# Side-chain swaps in a minibinder against a bacterial PIN domain nuclease

The target was a bacterial PIN domain nuclease.

Target sequence: MKLRHLLDTVIFVDHLNGIALATAWLGSVPDGQAAISAVTRAEVLVGTDEGDRPSVLSLLGKYPCLPVTVEVADRAAGMRQRHGWKLPGAFQAALAEEHGLRLVTRNTKDFSPEKHAFVLVPYKL

Starting minibinder sequence: SIRERLLEELEKELGGDEDSEDSIDEDELDRLLDFLLQWAKLNGANPKQVDEFFKAAKQVVKARNQ

This is the structural model for those sequences.
Amino acid sequence: MKLRHLLDTVIFVDHLNGIALATAWLGSVPDGQAAISAVTRAEVLVGTDEGDRPSVLSLLGKYPCLPVTVEVADRAAGMRQRHGWKLPGAFQAALAEEHGLRLVTRNTKDFSPEKHAFVLVPYKL
Amino acid sequence: SIRERLLEELEKELGGDEDSEDSIDEDELDRLLDFLLQWAKLNGANPKQVDEFFKAAKQVVKARNQ
């Protein structure tokens, strides 16, 4: 299977908070089609209590974790300059662009699918 | 087993007409079931929450086919 999706942090936060739509959307994605960034992995783990860490690590381990490279950093800087996105979001967009992936997110304030074709909004709450 | 019963219910809720645009394959059903079981561990597996998941899964499958 080829990667198609880069999953933003909010999707995992929704799932871990018991949002049924997030859980169902994650379960509907074919194996091998979704990746996460190192940014998302870190952000999810920052919010994880020690008792939950083994299960959250198992969940995140389902997905390839794409590294933040020099090329990604250069793209993210350009995206911040053009769009004013804060650096974490700019890194997500840069990774999605570099790998030809759709950024899967509910953050339409920054990532409007009408303005940015790479954005996929999986569900609305 | 609980897994087998939930798989039967998930198939019933999502399986629809065999020729329908809403039908899903066995691999997708297994993935949805794995995520349902993870979700149940996080939230407690009571009937209302399981029904909520089934509704969400139907919504996601229909949206994907459009």
């Amino acid at each position: 299977m080829k990667l198609r999706h880069l999953l933003d942090t909010v999707i995992f936060v929704d799932h871990l908070n018991g949002i049924a739509l997030a859980t169902a959307w994650l379960g509907s994605v074919p194996d091998g089609q979704a990746a996460i960034s190192a940014v998302t992995r870190a952000e999810v783990l920052v919010g994880t209590d020690e008792g939950d860490r083994p299960s959250v690590l198992s969940l995140l381990g389902k997905y390839p974790c794409l590294p933040v490279t020099v090329e990604v950093a250069d793209r993210a800087a350009g995206m911040r300059q053009r769009h004013g996105w804060k650096l974490p979001g700019a890194f997500q967009a840069a990774l999605a662009e570099e790998h030809g992936l759709r950024l899967v997110t509910r953050n339409t304030k920054d990532f409007s699918p009408e303005k940015h074709a790479f954005v996929l909004v999986p569900y609305k709450l | 087993s609980i897994r087998e019963r939930l798989l039967e219910e998930l198939e019933k809720e999502l399986g629809g007409d065999e020729d329908s645009e809403d039908s899903i394959d066995e691999d997708e059903l297994d993935r949805l079931l794995d995520f349902l079981l993870q979700w149940a561990k996080l939230n407690g597996a009571n009937p209302k929450q399981v029904d909520e998941f089934f509704k969400a899964a139907k919504q996601v499958v229909k949206a994907r086919n459009q």

All structures and binding outcomes described here were predicted by computation, and none was measured in an experiment.

## Candidate 1

The swaps p.Arg31Lys and p.Glu52Asp, applied to the starting design, yielded a looser predicted binder. In the binder's second helix, Arg31 had hydrogen-bonded to the backbone of target Val29 and rested against Val29 and Pro30. In its third helix, Glu52 had touched target Ala20. Both swaps kept the charge but shortened the side chain, so reach may have mattered, although the variant could not be placed reliably on the target.

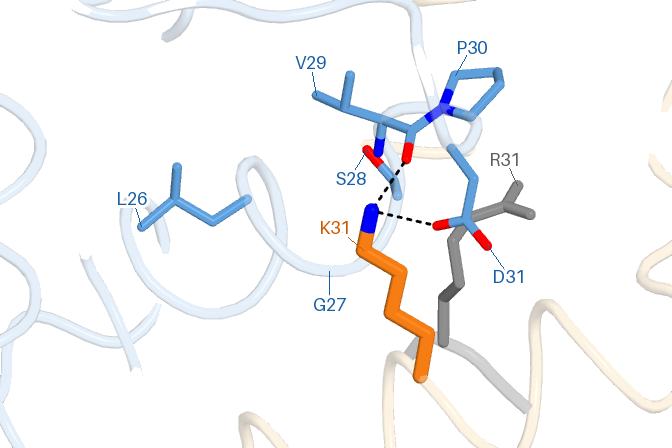
The p.Arg31Lys swap near target Val29 and Pro30, with the old side chain in gray, the new one in orange and target residues in blue. Only one of the repeated predictions is pictured each time, with dashes for its possible hydrogen bonds; some don't hold up in repeat predictions, and the text doesn't count them.

## Candidate 2

The variant carrying p.Phe35Leu and p.Ala57Lys lost much of its predicted affinity. Binder Phe35, in the second helix, had lain against target His15, Thr23, Leu26, Gly27, Leu59 and Lys62, whereas binder Ala57 had only grazed target Ala24. Either altered packing or the long, charged lysine could have been responsible, and no dependable structure emerged to distinguish them.

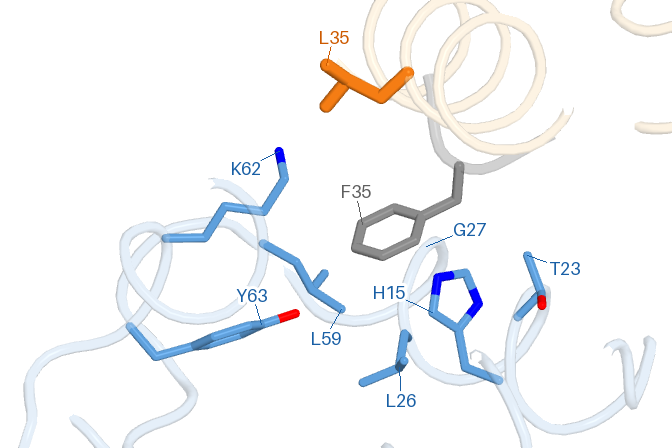
The p.Phe35Leu swap, overlaid on the earlier design's pose, near target His15, Thr23 and Leu26.

## Candidate 3

When p.Ala56Asp was introduced, predicted binding weakened. The methyl group of Ala56, in the binder's third helix, had sat against target Ala20 and Leu21. The new contacts were uncertain, but a carboxylate would probably have shed water there without gaining a polar partner.

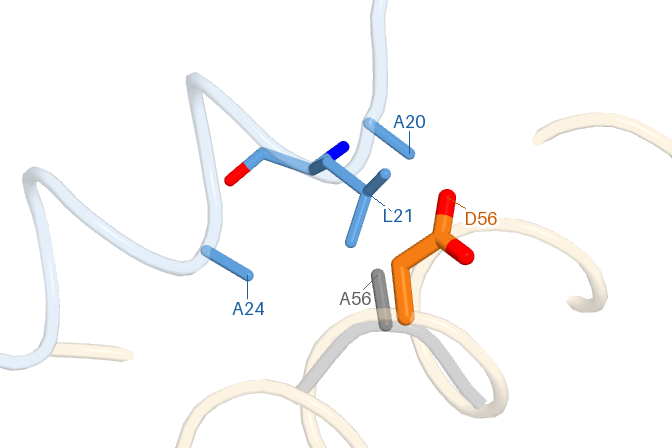
The p.Ala56Asp swap beside target Ala20, Leu21 and Ala24.

## Candidate 4

The next swap evaluated was p.Leu42Lys, and the result was a far looser predicted binder than the best design so far. Leu42, in the binder's second helix, had made a hydrophobic contact with target Leu16. Lysine gave no trustworthy binding arrangement, plausibly because its charged tip was a poor partner for that leucine.

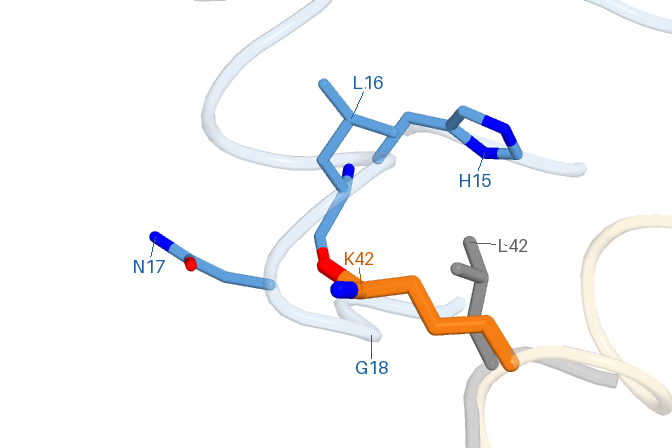
The p.Leu42Lys swap near target His15 and Leu16.

## Candidate 5

For p.Ala56Glu, binding was expected to fall sharply. The snug contact of binder Ala56 with target Ala20 and Leu21 gave way to an ill-defined complex. Both acidic replacements had now lost ground, the longer one more severely, suggesting that this spot tolerated neither their charge nor their bulk.

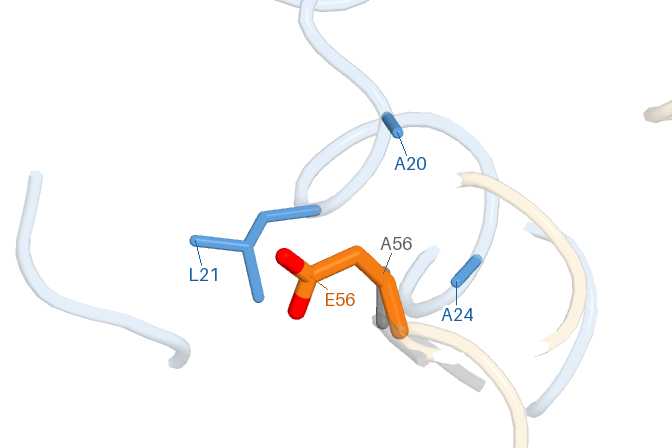
The p.Ala56Glu swap beside target Ala20, Leu21 and Ala24.

## Candidate 6

Together, p.Glu28Tyr and p.Phe35His yielded a much looser binder in the prediction. Glu28, in the binder's second helix, had only brushed target Gly27 and Ser28, while binder Phe35 had covered the patch around target Thr23 and Leu26. The more polar histidine may have suited that patch poorly, but the variant's placement was unreliable and the tyrosine could also have contributed.

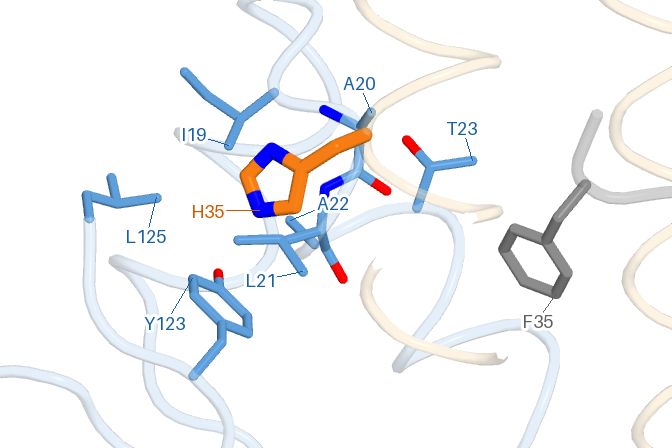
The p.Phe35His swap, overlaid on the earlier design's pose, with target Ile19, Ala20 and Thr23.

## Candidate 7

The variant with p.Leu32Tyr and p.Leu42Glu suffered a large loss of computed affinity. Leu32, in the binder's second helix, had fitted against target Ala24 and Gly27, and binder Leu42 against target Leu16. Neither new side chain could be located with confidence. Tyrosine may have crowded the target helix, or glutamate may have repeated the problem of placing a charge beside a leucine.

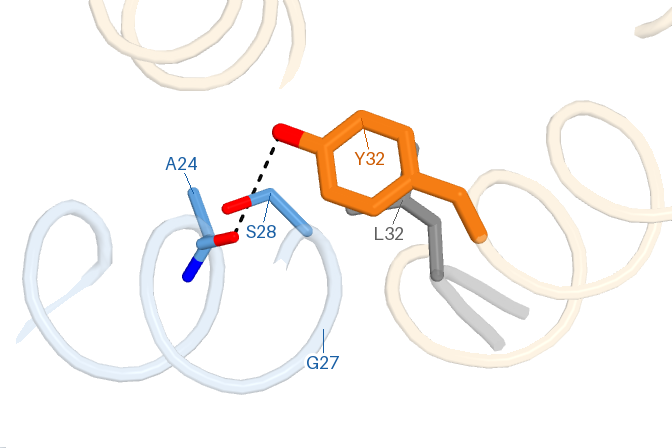
The p.Leu32Tyr swap near target Ala24, Gly27 and Ser28.

## Candidate 8

When p.Glu28Asp and p.Leu32Val were introduced, modelled binding weakened greatly. Both swaps shortened binder side chains facing the target helix from Ala24 to Ser28, and the resulting geometry was uncertain. Valine might have fallen short of the surface that leucine reached. Both new residues also favor helices less than those they replaced, which offered another possible cause.

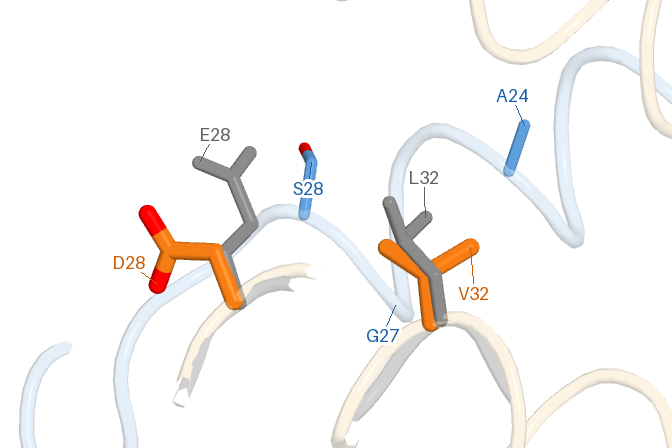
The p.Leu32Val and p.Glu28Asp swaps near target Ala24, Gly27 and Ser28.

## Candidate 9

Evaluation of p.Trp39Gln gave a far looser predicted binder than the best design so far. Trp39, in the binder's second helix, had hydrogen-bonded to the backbone of target Gly18 and covered Gly18, Ala20 and Thr23. Glutamine can also donate a hydrogen bond, yet it produced no convincing complex, which pointed to the aromatic surface as the more important feature.

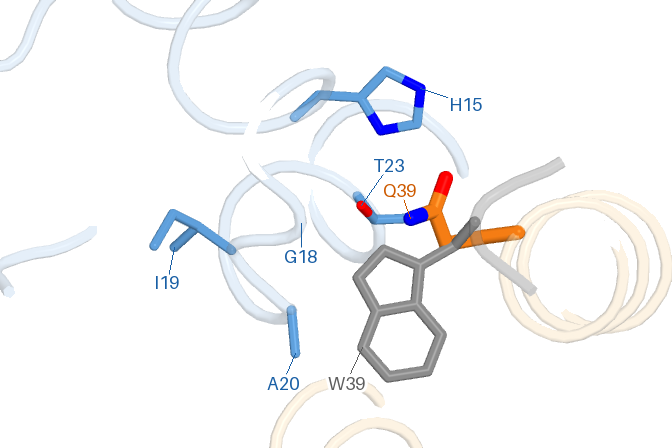
The p.Trp39Gln swap near target Gly18, Ala20 and Thr23.

## Candidate 10

For p.Phe53Ile, binding was expected to drop steeply. Phe53, in the binder's third helix, had rested on target Thr23 and Ala24. Isoleucine's contacts could not be assigned, but since it is also hydrophobic, the size or flatness of the ring was probably what counted.

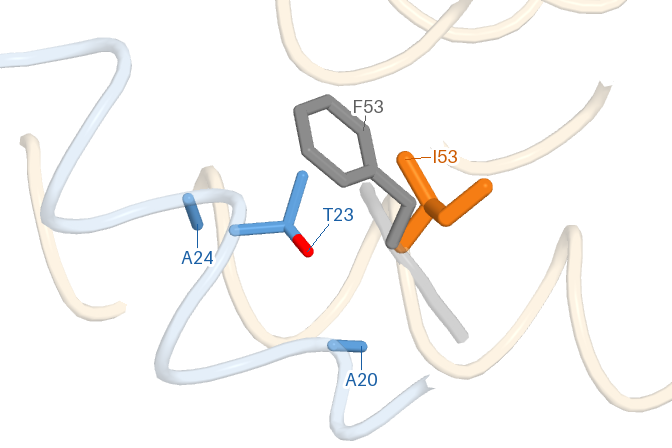
The p.Phe53Ile swap near target Ala20, Thr23 and Ala24.

## Candidate 11

Applying p.Arg31Phe and p.Val60Ile yielded a much weaker predicted binder. Phenylalanine could not supply the hydrogen bond from binder Arg31 to the backbone of target Val29. Isoleucine added bulk where Val60, in the binder's third helix, had met target Ala24 and Trp25. No reliable complex was obtained, and either change could have caused the loss.

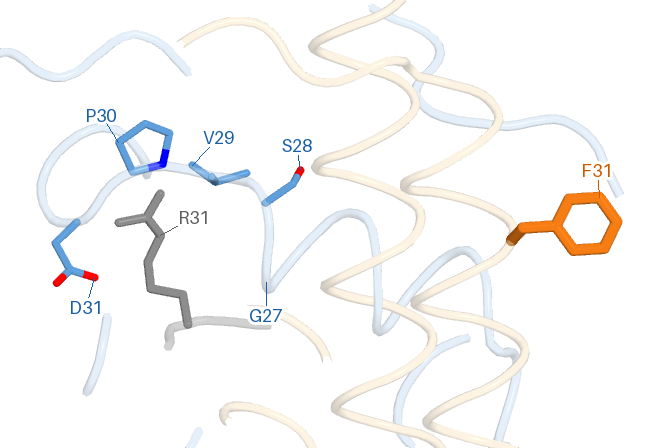
The p.Arg31Phe swap, overlaid on the earlier design's pose, near target Val29 and Pro30.

## Candidate 12

The p.Leu42Met variant gained a great deal of predicted affinity. Binder Leu42 had contacted target Leu16, whereas Met42 kept that contact and also reached target His15. Methionine is unbranched and flexible, which probably let it extend across both residues without bringing a charge as lysine had. This swap was carried forward, and the variant replaced the starting design as the best design so far.

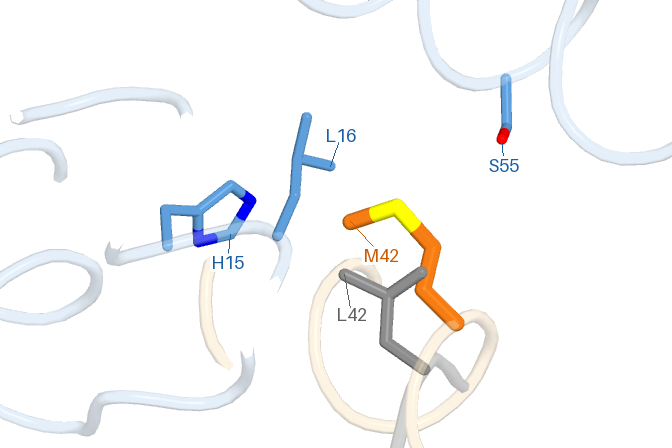
The p.Leu42Met swap near target His15, Leu16 and Ser55.

## Candidate 13

When p.Phe53Gln was introduced into the Met42 design, predicted binding weakened severely. A polar amide replaced the binder ring that had covered target Thr23 and Ala24, leaving no clear mode of binding. Together with the isoleucine result, this suggested that the site needed a broad aromatic face.

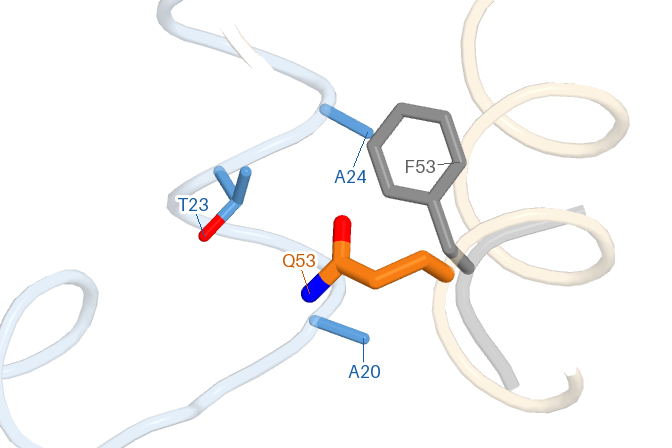
The p.Phe53Gln swap near target Ala20, Thr23 and Ala24.

## Candidate 14

The pair evaluated next was p.Arg31Thr and p.Trp39Lys, and the result was computed to bind far more loosely than the best design so far. In that design, binder Arg31 had hydrogen-bonded to the backbone of target Gly27 and Val29, while binder Trp39 had bonded to the backbone of target Gly18 and lain against Gly18 and Thr23. The new contacts were undetermined. Threonine was probably too short to replace arginine, and lysine lacked a ring, but their effects could not be separated.

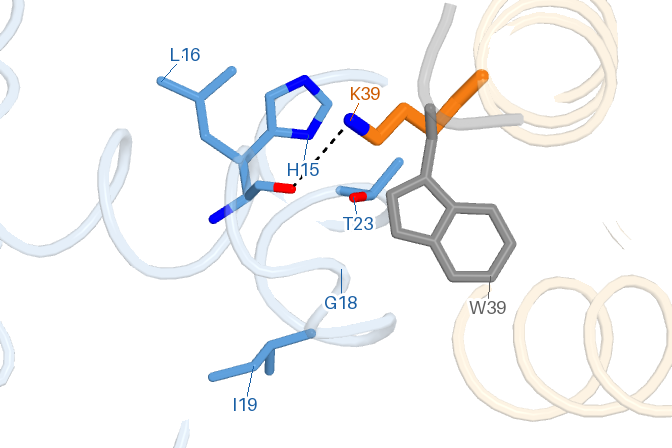
The p.Trp39Lys swap near target His15, Gly18 and Thr23.

## Candidate 15

For p.Phe35Ala with p.Trp39Tyr, binding was expected to rise. Binder Phe35 had contacted target Thr23, Leu26, Gly27, Leu59 and Lys62, of which Ala35 kept only Thr23. Binder Tyr39 lay against target Ala20 and Thr23, giving up tryptophan's contact and hydrogen bond with Gly18. Nearby, binder Arg31 gained a hydrogen bond to the backbone of target Ser28 and binder Leu32 gained a contact with that serine, while both ceased to pack against target Gly27.

The contacts at the swapped positions did not by themselves explain the improvement. The smaller side chains may have let the binder's second helix settle differently, but neither swap was tried alone. Both were carried forward with Met42 in the new best design so far.

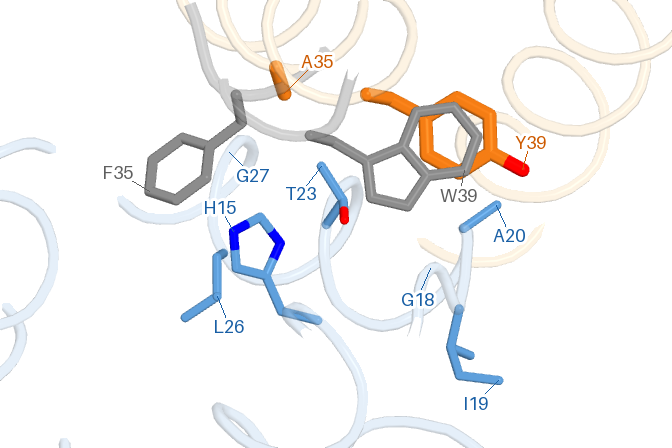
The p.Phe35Ala and p.Trp39Tyr swaps near target Gly18, Ala20, Thr23 and Leu26.

## Candidate 16

Applied to this updated binder, p.Asn43Met yielded predicted binding about equal to that of the best design so far. Asn43, in the binder's second helix, had scarcely reached target Gly18. Met43 settled against that glycine, but binder Met42 lost its contact with target Leu16, so gain and loss may have cancelled. The swap was not kept.

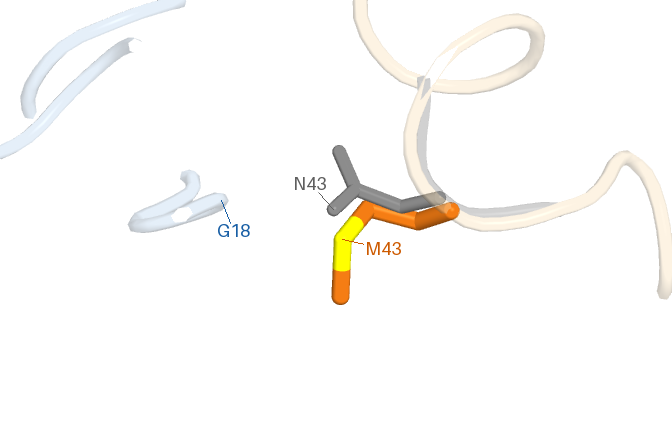
The p.Asn43Met swap beside target Gly18.

## Candidate 17

The p.Met42Trp variant lost predicted affinity. Binder Met42 had fitted against target His15 and Leu16, whereas Trp42 only skimmed target Leu16 and Ser55. Binder Leu32 regained contact with target Gly27, but that did not make up the difference. The large, rigid indole apparently could not follow the surface as methionine had, and Met42 was retained.

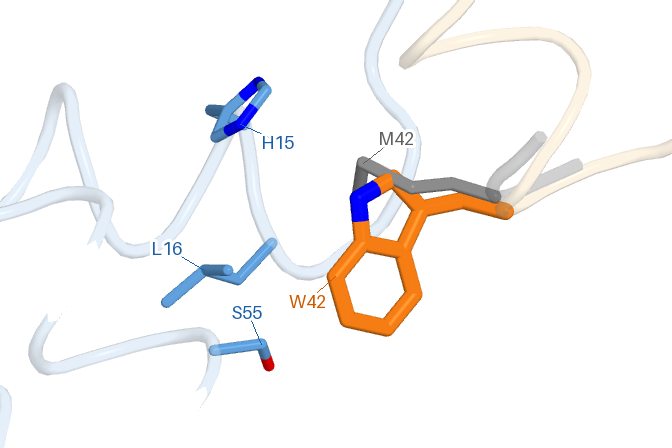
The p.Met42Trp swap near target His15, Leu16 and Ser55.

## What the target wanted from a binder

The best design overall was candidate 15, which carried p.Phe35Ala, p.Trp39Tyr and p.Leu42Met. It was predicted to bind far better than the starting design, and its interface was modelled with confidence.

Final sequence: SIRERLLEELEKELGGDEDSEDSIDEDELDRLLDALLQYAKMNGANPKQVDEFFKAAKQVVKARNQ

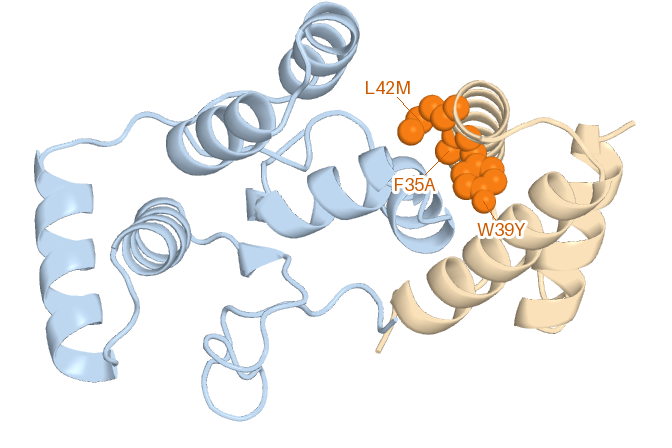
The whole final complex, with the target in pale blue, the binder in pale orange and the side chains that differ from the start as orange spheres.

The predictions favored a largely nonpolar face, formed by the binder's second and third helices, against the target helix running from Ala20 to Ser28. Its center was aromatic, with binder Phe53 on target Thr23 and Ala24, and binder Tyr39 on target Ala20 and Thr23. Alanine sufficed at binder position 35, at least alongside Tyr39. The clearest gain came from slender, uncharged methionine at binder position 42, spanning target His15 and Leu16.

Around these, the favored design kept small Ala56 against target Ala20 and Leu21, Gln59 against target Leu21, and aliphatic Leu32 and Val60 around target Ala24. Binder Arg31 supplied a long hydrogen-bond donor for the backbone of target Gly27, Ser28 and Val29. Evidence was thinner for binder positions 31, 32 and 60, which were changed only in paired swaps, and position 59 was never varied.

On the binder, the predictions favored avoiding acidic residues at position 56, a charge or a bulky ring at position 42, and the loss of an aromatic side chain at position 39 or 53.